# Side-chain edits to a minibinder against a Cloeon dipterum coiled-coil protein

This site on coiled-coil-helix-coiled-coil-helix domain-containing protein 7 from Cloeon dipterum posed a mixed chemical problem: a binder had to cover aromatic and methionine side chains while accommodating the amides and charges among them. All structures and binding effects were computed, and none was measured experimentally.

Target sequence: MRNDPAKLTSEYNNPCLKEQELSFKCMHDNNFDRDSCTNVFKNYQVCKEFWNHIKVQRRRDGIKPYMPPPEERDQIKSDYLNSRKKW

Starting 91-residue minibinder: MKLTKKEQKVLFKAAKKIREIGKKNGISEFVIQFLINKLRDKIIFPDYKFDFDDFDYDDRFFSELEELIKVFAKIDKEVAEYLKLIFRAIR

Predicted structure:
């Protein structure tokens, strides 16, 4: 039984929370000049696309939880990079 | 659809204030984090269409969101209007 809403809606369920926070901070620090933040936004977008790909694969394979828990994420990312898989 | 600079500032202000005001008014961390995540992504990717998350939206969730909207209606009506849009989109 899980009663921790932060785990349901934040870092536990957003593997890209750090990238989101960096993107948000960049906007604030640059007076909402989006051109100053293009690289940070792209990094967040790539992160979201990667973990969405992993989630879709796990849903397709019936592996729950569909979004890997935080402790597995470093290994999954490393395995993916070492295998040179496309996504 | 692009957000104007005024709209971005409204959403940014809402994202920064929701944690502070929500805690002062007894709003659960669950509702607070949900709203912050939605507002941040709208600011970062204004043209991206978001499907709603797989969160459990029960009566307590909606009641807390309504209470927060009423509080913001007295403090910052622009933020309150954005929270109303989120409320309607997830019902």
């Amino acid at each position: 039984m899980r009663n921790d809403p932060a785990k349901l809606t934040s870092e536990y369920n957003n593997p890209c929370l750090k990238e989101q926070e960096l993107s948000f901070k960049c906007m604030h620090d640059n007076n909402f000049d989006r051109d100053s933040c293009t690289n940070v936004f792209k990094n967040y977008q790539v992160c979201k696309e990667f973990w969405n790909h992993i989630k879709v694969q796990r849903r397709r394979d019936g592996i729950k939880p569909y979004m890997p828990p935080p402790e597995e994420r470093d290994q999954i990312k490393s395995d993916y990079l070492n295998s040179r898989k496309k996504w | 659809m692009k957000l104007t600079k005024k709209e971005q500032k409204v959403l940014f202000k809402a994202a920064k204030k929701i944690r502070e005001i929500g805690k002062k008014n007894g709003i659960s961390e669950f509702v607070i984090q949900f709203l912050i995540n939605k507002l941040r992504d709208k600011i970062i990717f204004p043209d991206y269409k978001f499907d709603f998350d797989d969160f459990d939206y029960d009566d307590r969730f909606f009641s807390e969101l309504e209470e927060l909207i009423k509080v913001f209606a007295k403090i910052d009506k622009e933020v309150a209007e954005y929270l109303k849009l989120i409320f309607r989109a997830i019902r």

Each candidate was built from and compared with the baseline, the best design up to that point. Edits always refer to binder residues.

## Q8H, E29R and F45W

With Q8H, E29R and F45W, the candidate ranked lower. H8 settled against target M27 and R34, and R29 against target P5. The bulkier W45, in the loop after helix 2, exchanged target Y44 for E49. The binder shifted and its N37 lost a hydrogen bond to target Q20, possibly outweighing the gains.

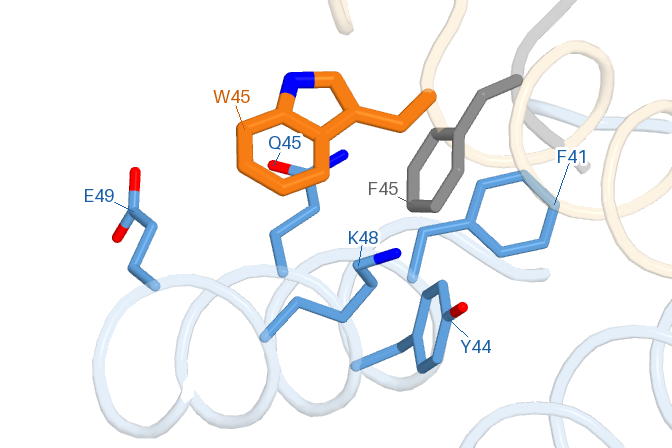
F45W, with the old side chain gray, the new one orange, and target residues including Y44, Q45 and E49 blue. These views use one predicted model apiece and draw its polar contacts as dashes; only those that persist from model to model count as bonds in the text.

## Q33M, R40D and I43M

The helix 2 edits Q33M, R40D and I43M were predicted to diminish binding sharply, leaving no reliable complex. Binder Q33 had touched target T9, while R40 and I43 had both met target F24. A short, charged aspartate may have suited that ring poorly.

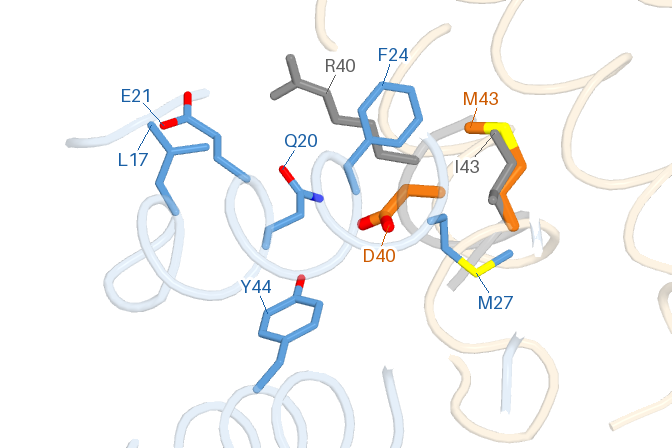
R40D and I43M, overlaid on the earlier pose near target Q20, F24 and M27.

## F12I, D41F and F55Q

F12I, D41F and F55Q gave a far poorer predicted binder, whose placement was uncertain. Binder F12 had covered target F24, H28 and F32, whereas F55 only grazed target N13. Phenylalanine could not reproduce D41's hydrogen bonds to target Q20 and Y44 or its salt bridge with target K48, one plausible cost.

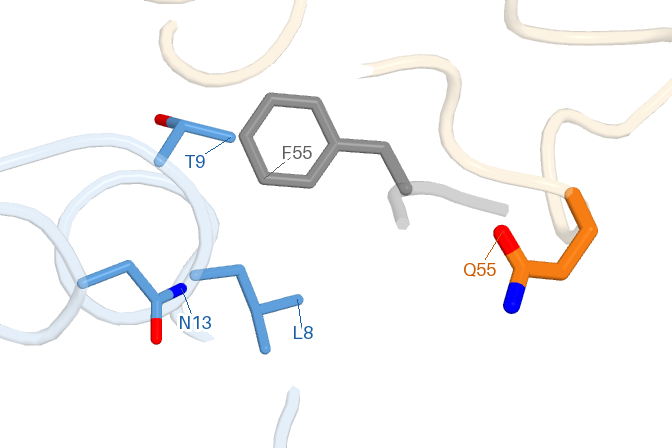
F55Q, overlaid on the earlier pose near target L8, T9 and N13.

## I75E

I75E left the ranking essentially unchanged and was not kept. Neither side chain at this helix 3 position engaged the target steadily. New contacts elsewhere, including a salt bridge from binder D53 to target K55, brought no net benefit.

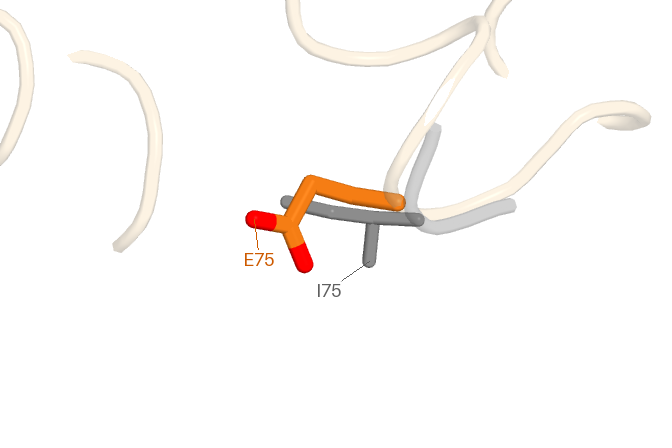
I75E, with the old binder overlaid on the new pose and no target residue close enough to draw.

## A15G, I44E and F55Y

The A15G, I44E and F55Y candidate ranked far lower and yielded no dependable structure. Binder A15 and F55 had been marginal contacts, but I44 had nestled against target S23, F41 and Y44. Burying a charge there was probably costly, and glycine may have loosened helix 1.

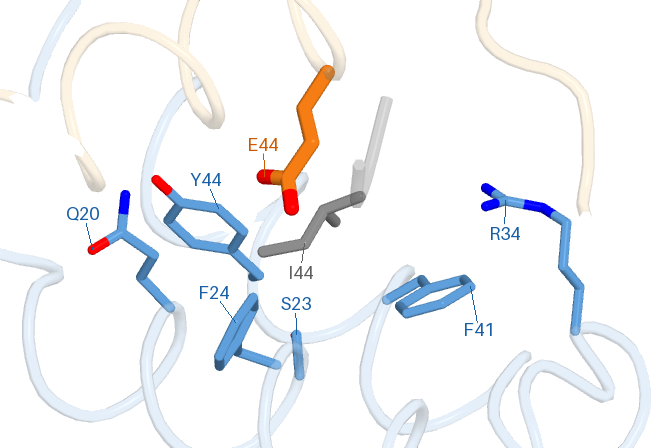
I44E, overlaid on the earlier pose near target S23, F41 and Y44.

## Q8I

Q8I was predicted to boost binding and entered the baseline. This helix 1 glutamine had only brushed target M27, F32 and R34. Isoleucine rested against target F32, suggesting a better nonpolar match. Binder F12 and I43 also gained target M27, and Q33 hydrogen-bonded to target S10.

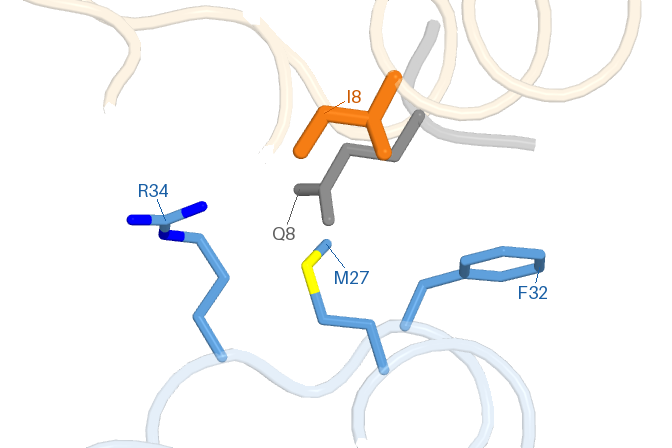
Q8I beside target M27, F32 and R34.

## K9S, F34L and F45Y

The predicted effect of K9S, F34L and F45Y was strongly negative. Binder K9 had lain against target F32, F34 had skimmed target N13, and F45 had contacted target F41, Y44, Q45 and K48. Serine's short reach or tyrosine's added hydroxyl could have mattered, but no trustworthy complex emerged.

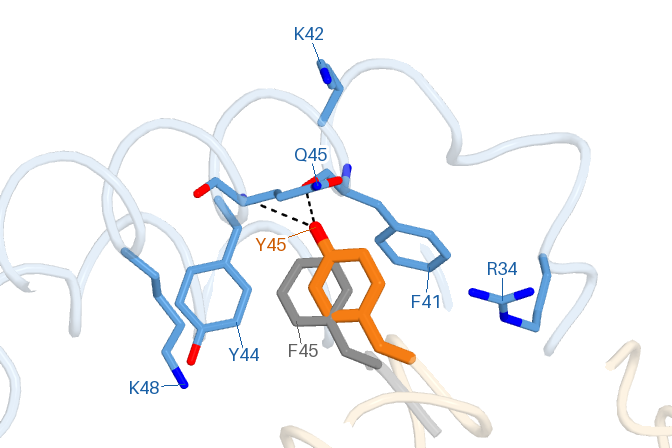
F45Y among target F41, Y44, Q45 and K48.

## A15V

A15V ranked about level with the baseline and was set aside. Valine reached from helix 1 to target F24, where alanine had lacked steady contact, yet this extra packing did not improve the prediction.

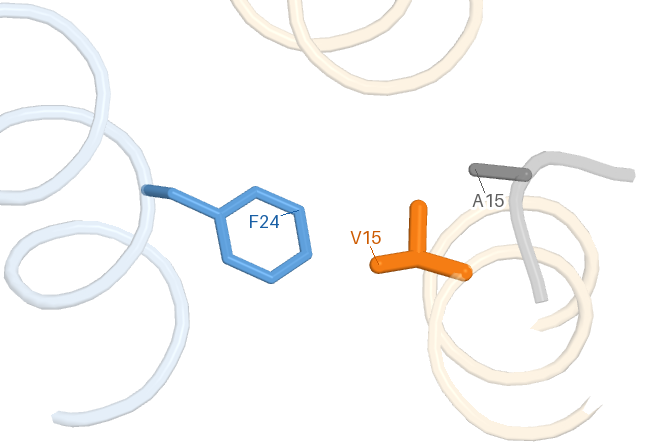
A15V beside target F24.

## D41K, I44D and F45L

D41K, I44D and F45L were expected to hurt greatly, and the binding geometry was unresolved. The edits reversed the charge facing target K48, put an acid where isoleucine had met target F41 and Y44, and removed a neighboring binder ring. Any of these could have contributed.

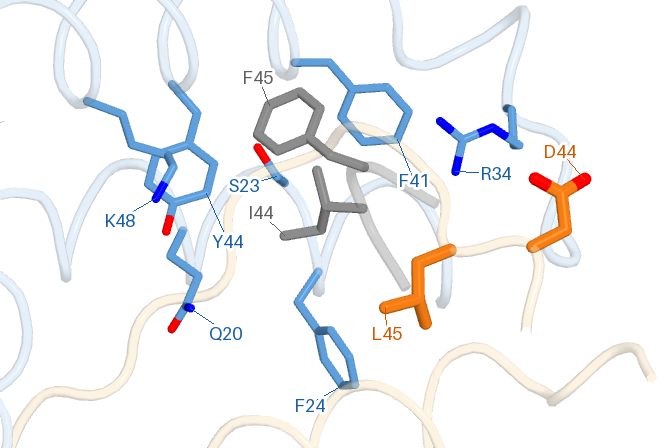
I44D and F45L, overlaid on the earlier pose near target F41, Y44 and K48.

## F12Y, N37T and R40I

F12Y, N37T and R40I produced a better predicted binder, and all were carried forward. Y12 retained target F24, H28 and F32, while T37 kept a hydrogen bond to target Q20 but released target N14. I40 added target M27 to arginine's contacts with Q20 and F24. Better hydrophobic coverage may have offset lost hydrogen bonds, including that from binder D41 to target Q20, although no edit was isolated.

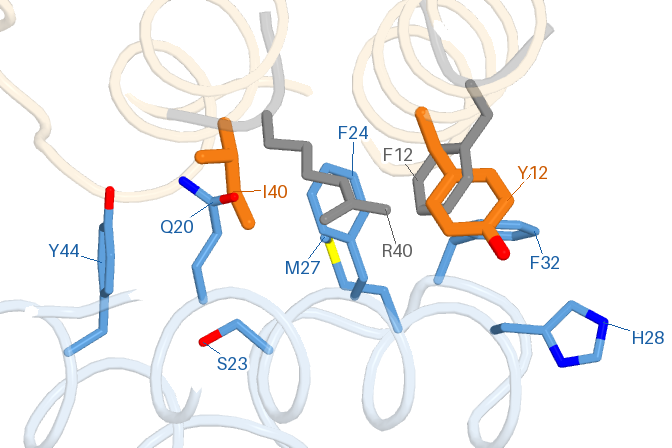
F12Y and R40I near target Q20, F24, M27, H28 and F32.

## Y12L, F34Y and I43L

Together, Y12L, F34Y and I43L ranked lower. L12 kept tyrosine's partners and added target M27, while position 34 lost its faint contact with target N13. L43 gave up close packing with target M27 and a backbone hydrogen bond to target R34, and binder I40 also lost M27. Isoleucine's branching may have fitted position 43 better.

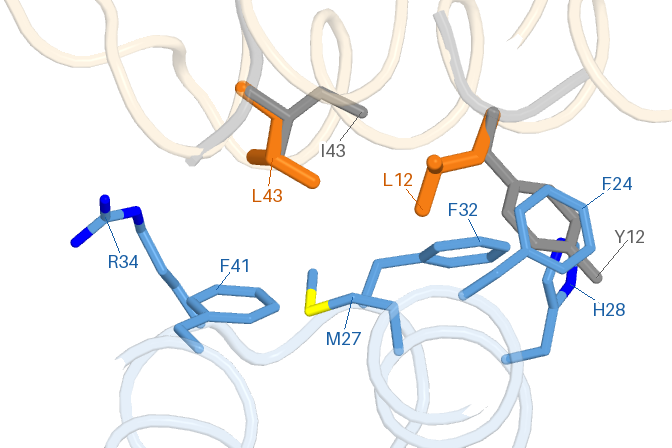
Y12L and I43L near target F24, M27, F32 and R34.

## K5E, K9F and I44V

The predicted effect of K5E, K9F and I44V was neutral, so the baseline stood. Positions 5 and 9 still touched target F32, although E5 approached the like charge of target D33. The smaller V44 preserved contact with target R34, F41 and Y44 and added a backbone hydrogen bond to target Q45.

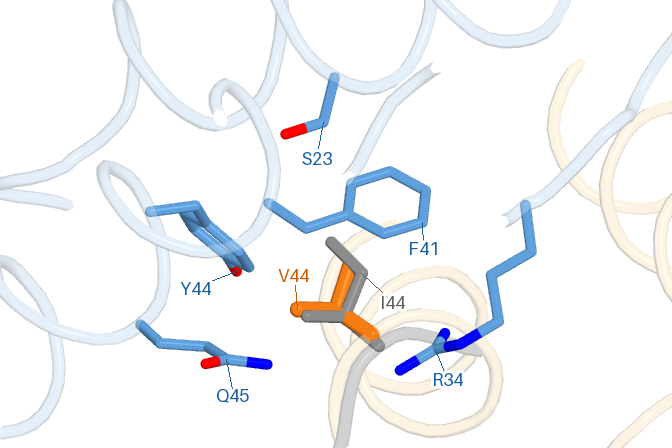
I44V among target R34, F41, Y44 and Q45.

## K9L, E29A and F34Y

K9L, E29A and F34Y were predicted to diminish binding. L9 still met target F32, A29 remained marginal near target L8 and S10, and Y34 again lost the light contact with target N13. These small differences did not explain the decline.

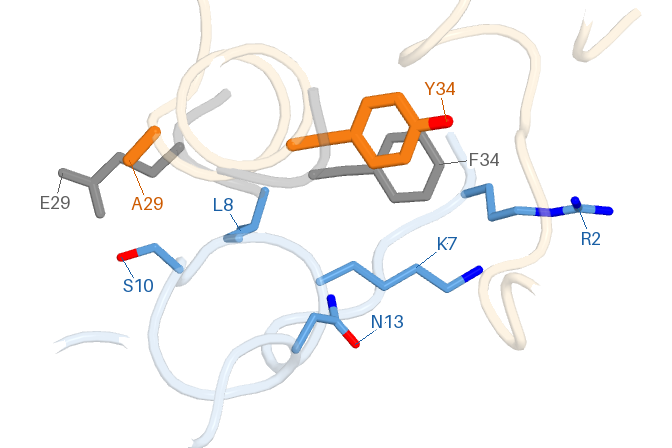
E29A and F34Y near target L8, S10 and N13.

## Y12H

Y12H was expected neither to help nor to hurt, and tyrosine stayed. Histidine kept target F24 and F32, traded target H28 for M27, and hydrogen-bonded to F24's backbone. Binder I36 and I40 lost target F24 and M27, respectively, perhaps cancelling that gain.

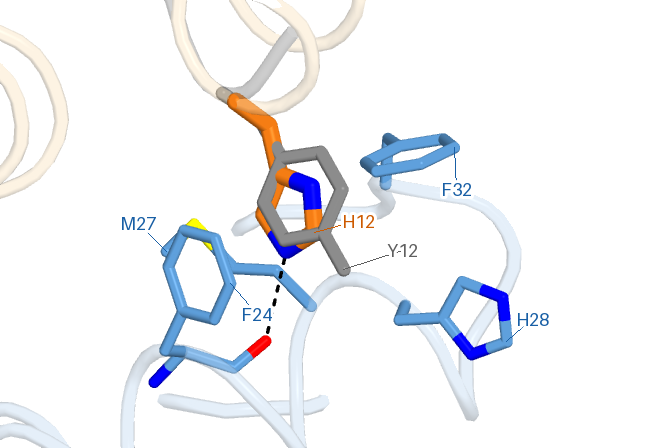
Y12H among target F24, M27, H28 and F32.

## E29D, I32L and I36P

With E29D, I32L and I36P, the candidate ranked much lower and could not be placed reliably. Binder E29 and I32 had made little or no contact, whereas I36 had leaned on target F24. Proline lacks a backbone amide hydrogen and may have disrupted helix 2.

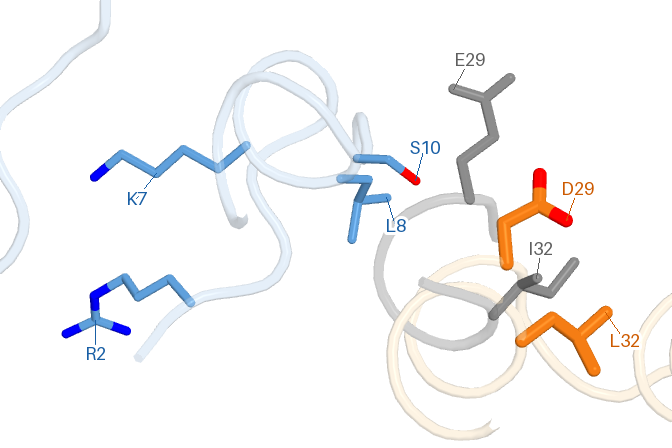
E29D and I32L, overlaid on the earlier pose near target K7, L8 and S10.

## F30N, Q33D and I36V

F30N, Q33D and I36V had a positive predicted effect and joined the baseline. Position 30 moved from target N13 to L8, forming a hydrogen bond between backbones. Position 33 left target N13 and Q20 for S10 and N14, hydrogen-bonding to the latter. V36 retained target F24, which binder R19 now also reached, and E29 bonded to the backbone of target S10. This polar network may have outweighed the lost hydrogen bond from binder I44's backbone to target R34.

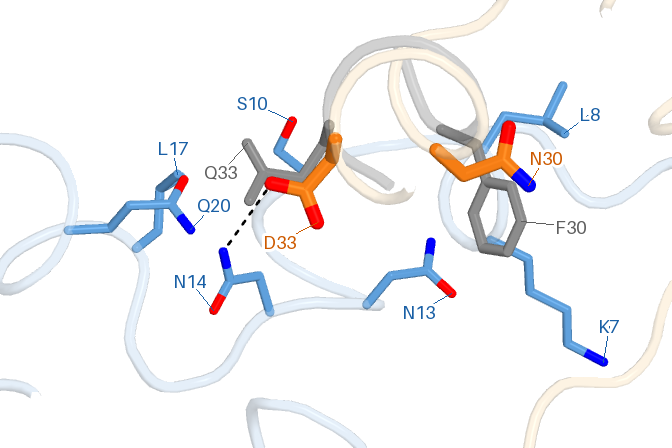
Q33D and F30N near target L8, S10, N13 and N14.

## T37S

T37S made a poorer predicted binder, although serine preserved the hydrogen bond to target Q20. Binder V36, I40 and D41 lost packing against target F24, M27 and Y44, respectively, while N30 gained target N13. Threonine's methyl group may therefore have helped seat helix 2.

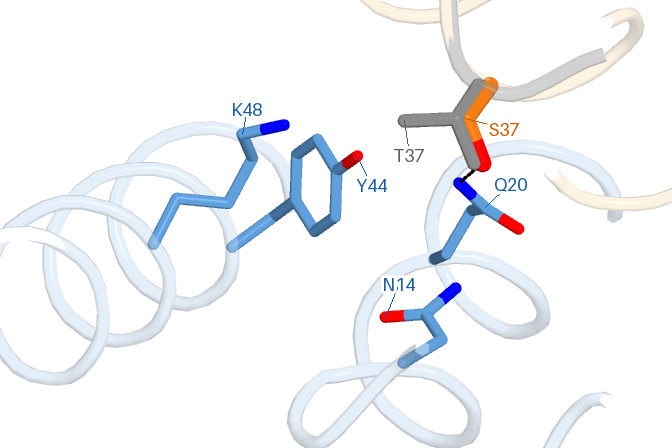
T37S near target N14, Q20, Y44 and K48.

## The final design and the target's preferences

The best design combined Q8I, F12Y, F30N, Q33D, I36V, N37T and R40I. It ranked far higher than the start, with a confidently predicted interface.

Final sequence: MKLTKKEIKVLYKAAKKIREIGKKNGISENVIDFLVTKLIDKIIFPDYKFDFDDFDYDDRFFSELEELIKVFAKIDKEVAEYLKLIFRAIR

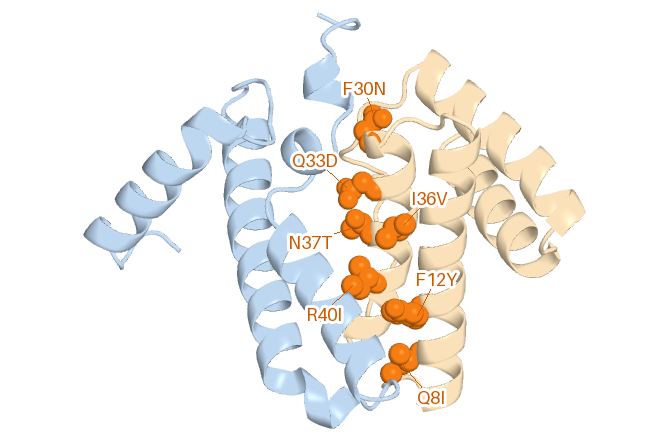
The final complex, with the target pale blue, the binder pale orange and side chains differing from the start as orange spheres.

The predictions favored largely nonpolar coverage of target F24, M27 and F32 by binder I8, Y12, V36, I40 and I43. Only I8's benefit was isolated, and histidine served about as well as tyrosine at position 12. Around target F41, Y44 and Q45, they favored a branched hydrophobic residue at binder position 44 beside F45.

The preferred polar contacts came from binder threonine 37 facing target Q20, aspartate 41 facing target Y44 and K48, and N30 and D33 along target L8, S10 and N14.

The predictions argued against serine at binder position 37. With less certainty, because these edits came in groups, they also disfavored acids at 40 or 44, replacement of D41, I43 or F45, tyrosine at 34, and proline within helix 2.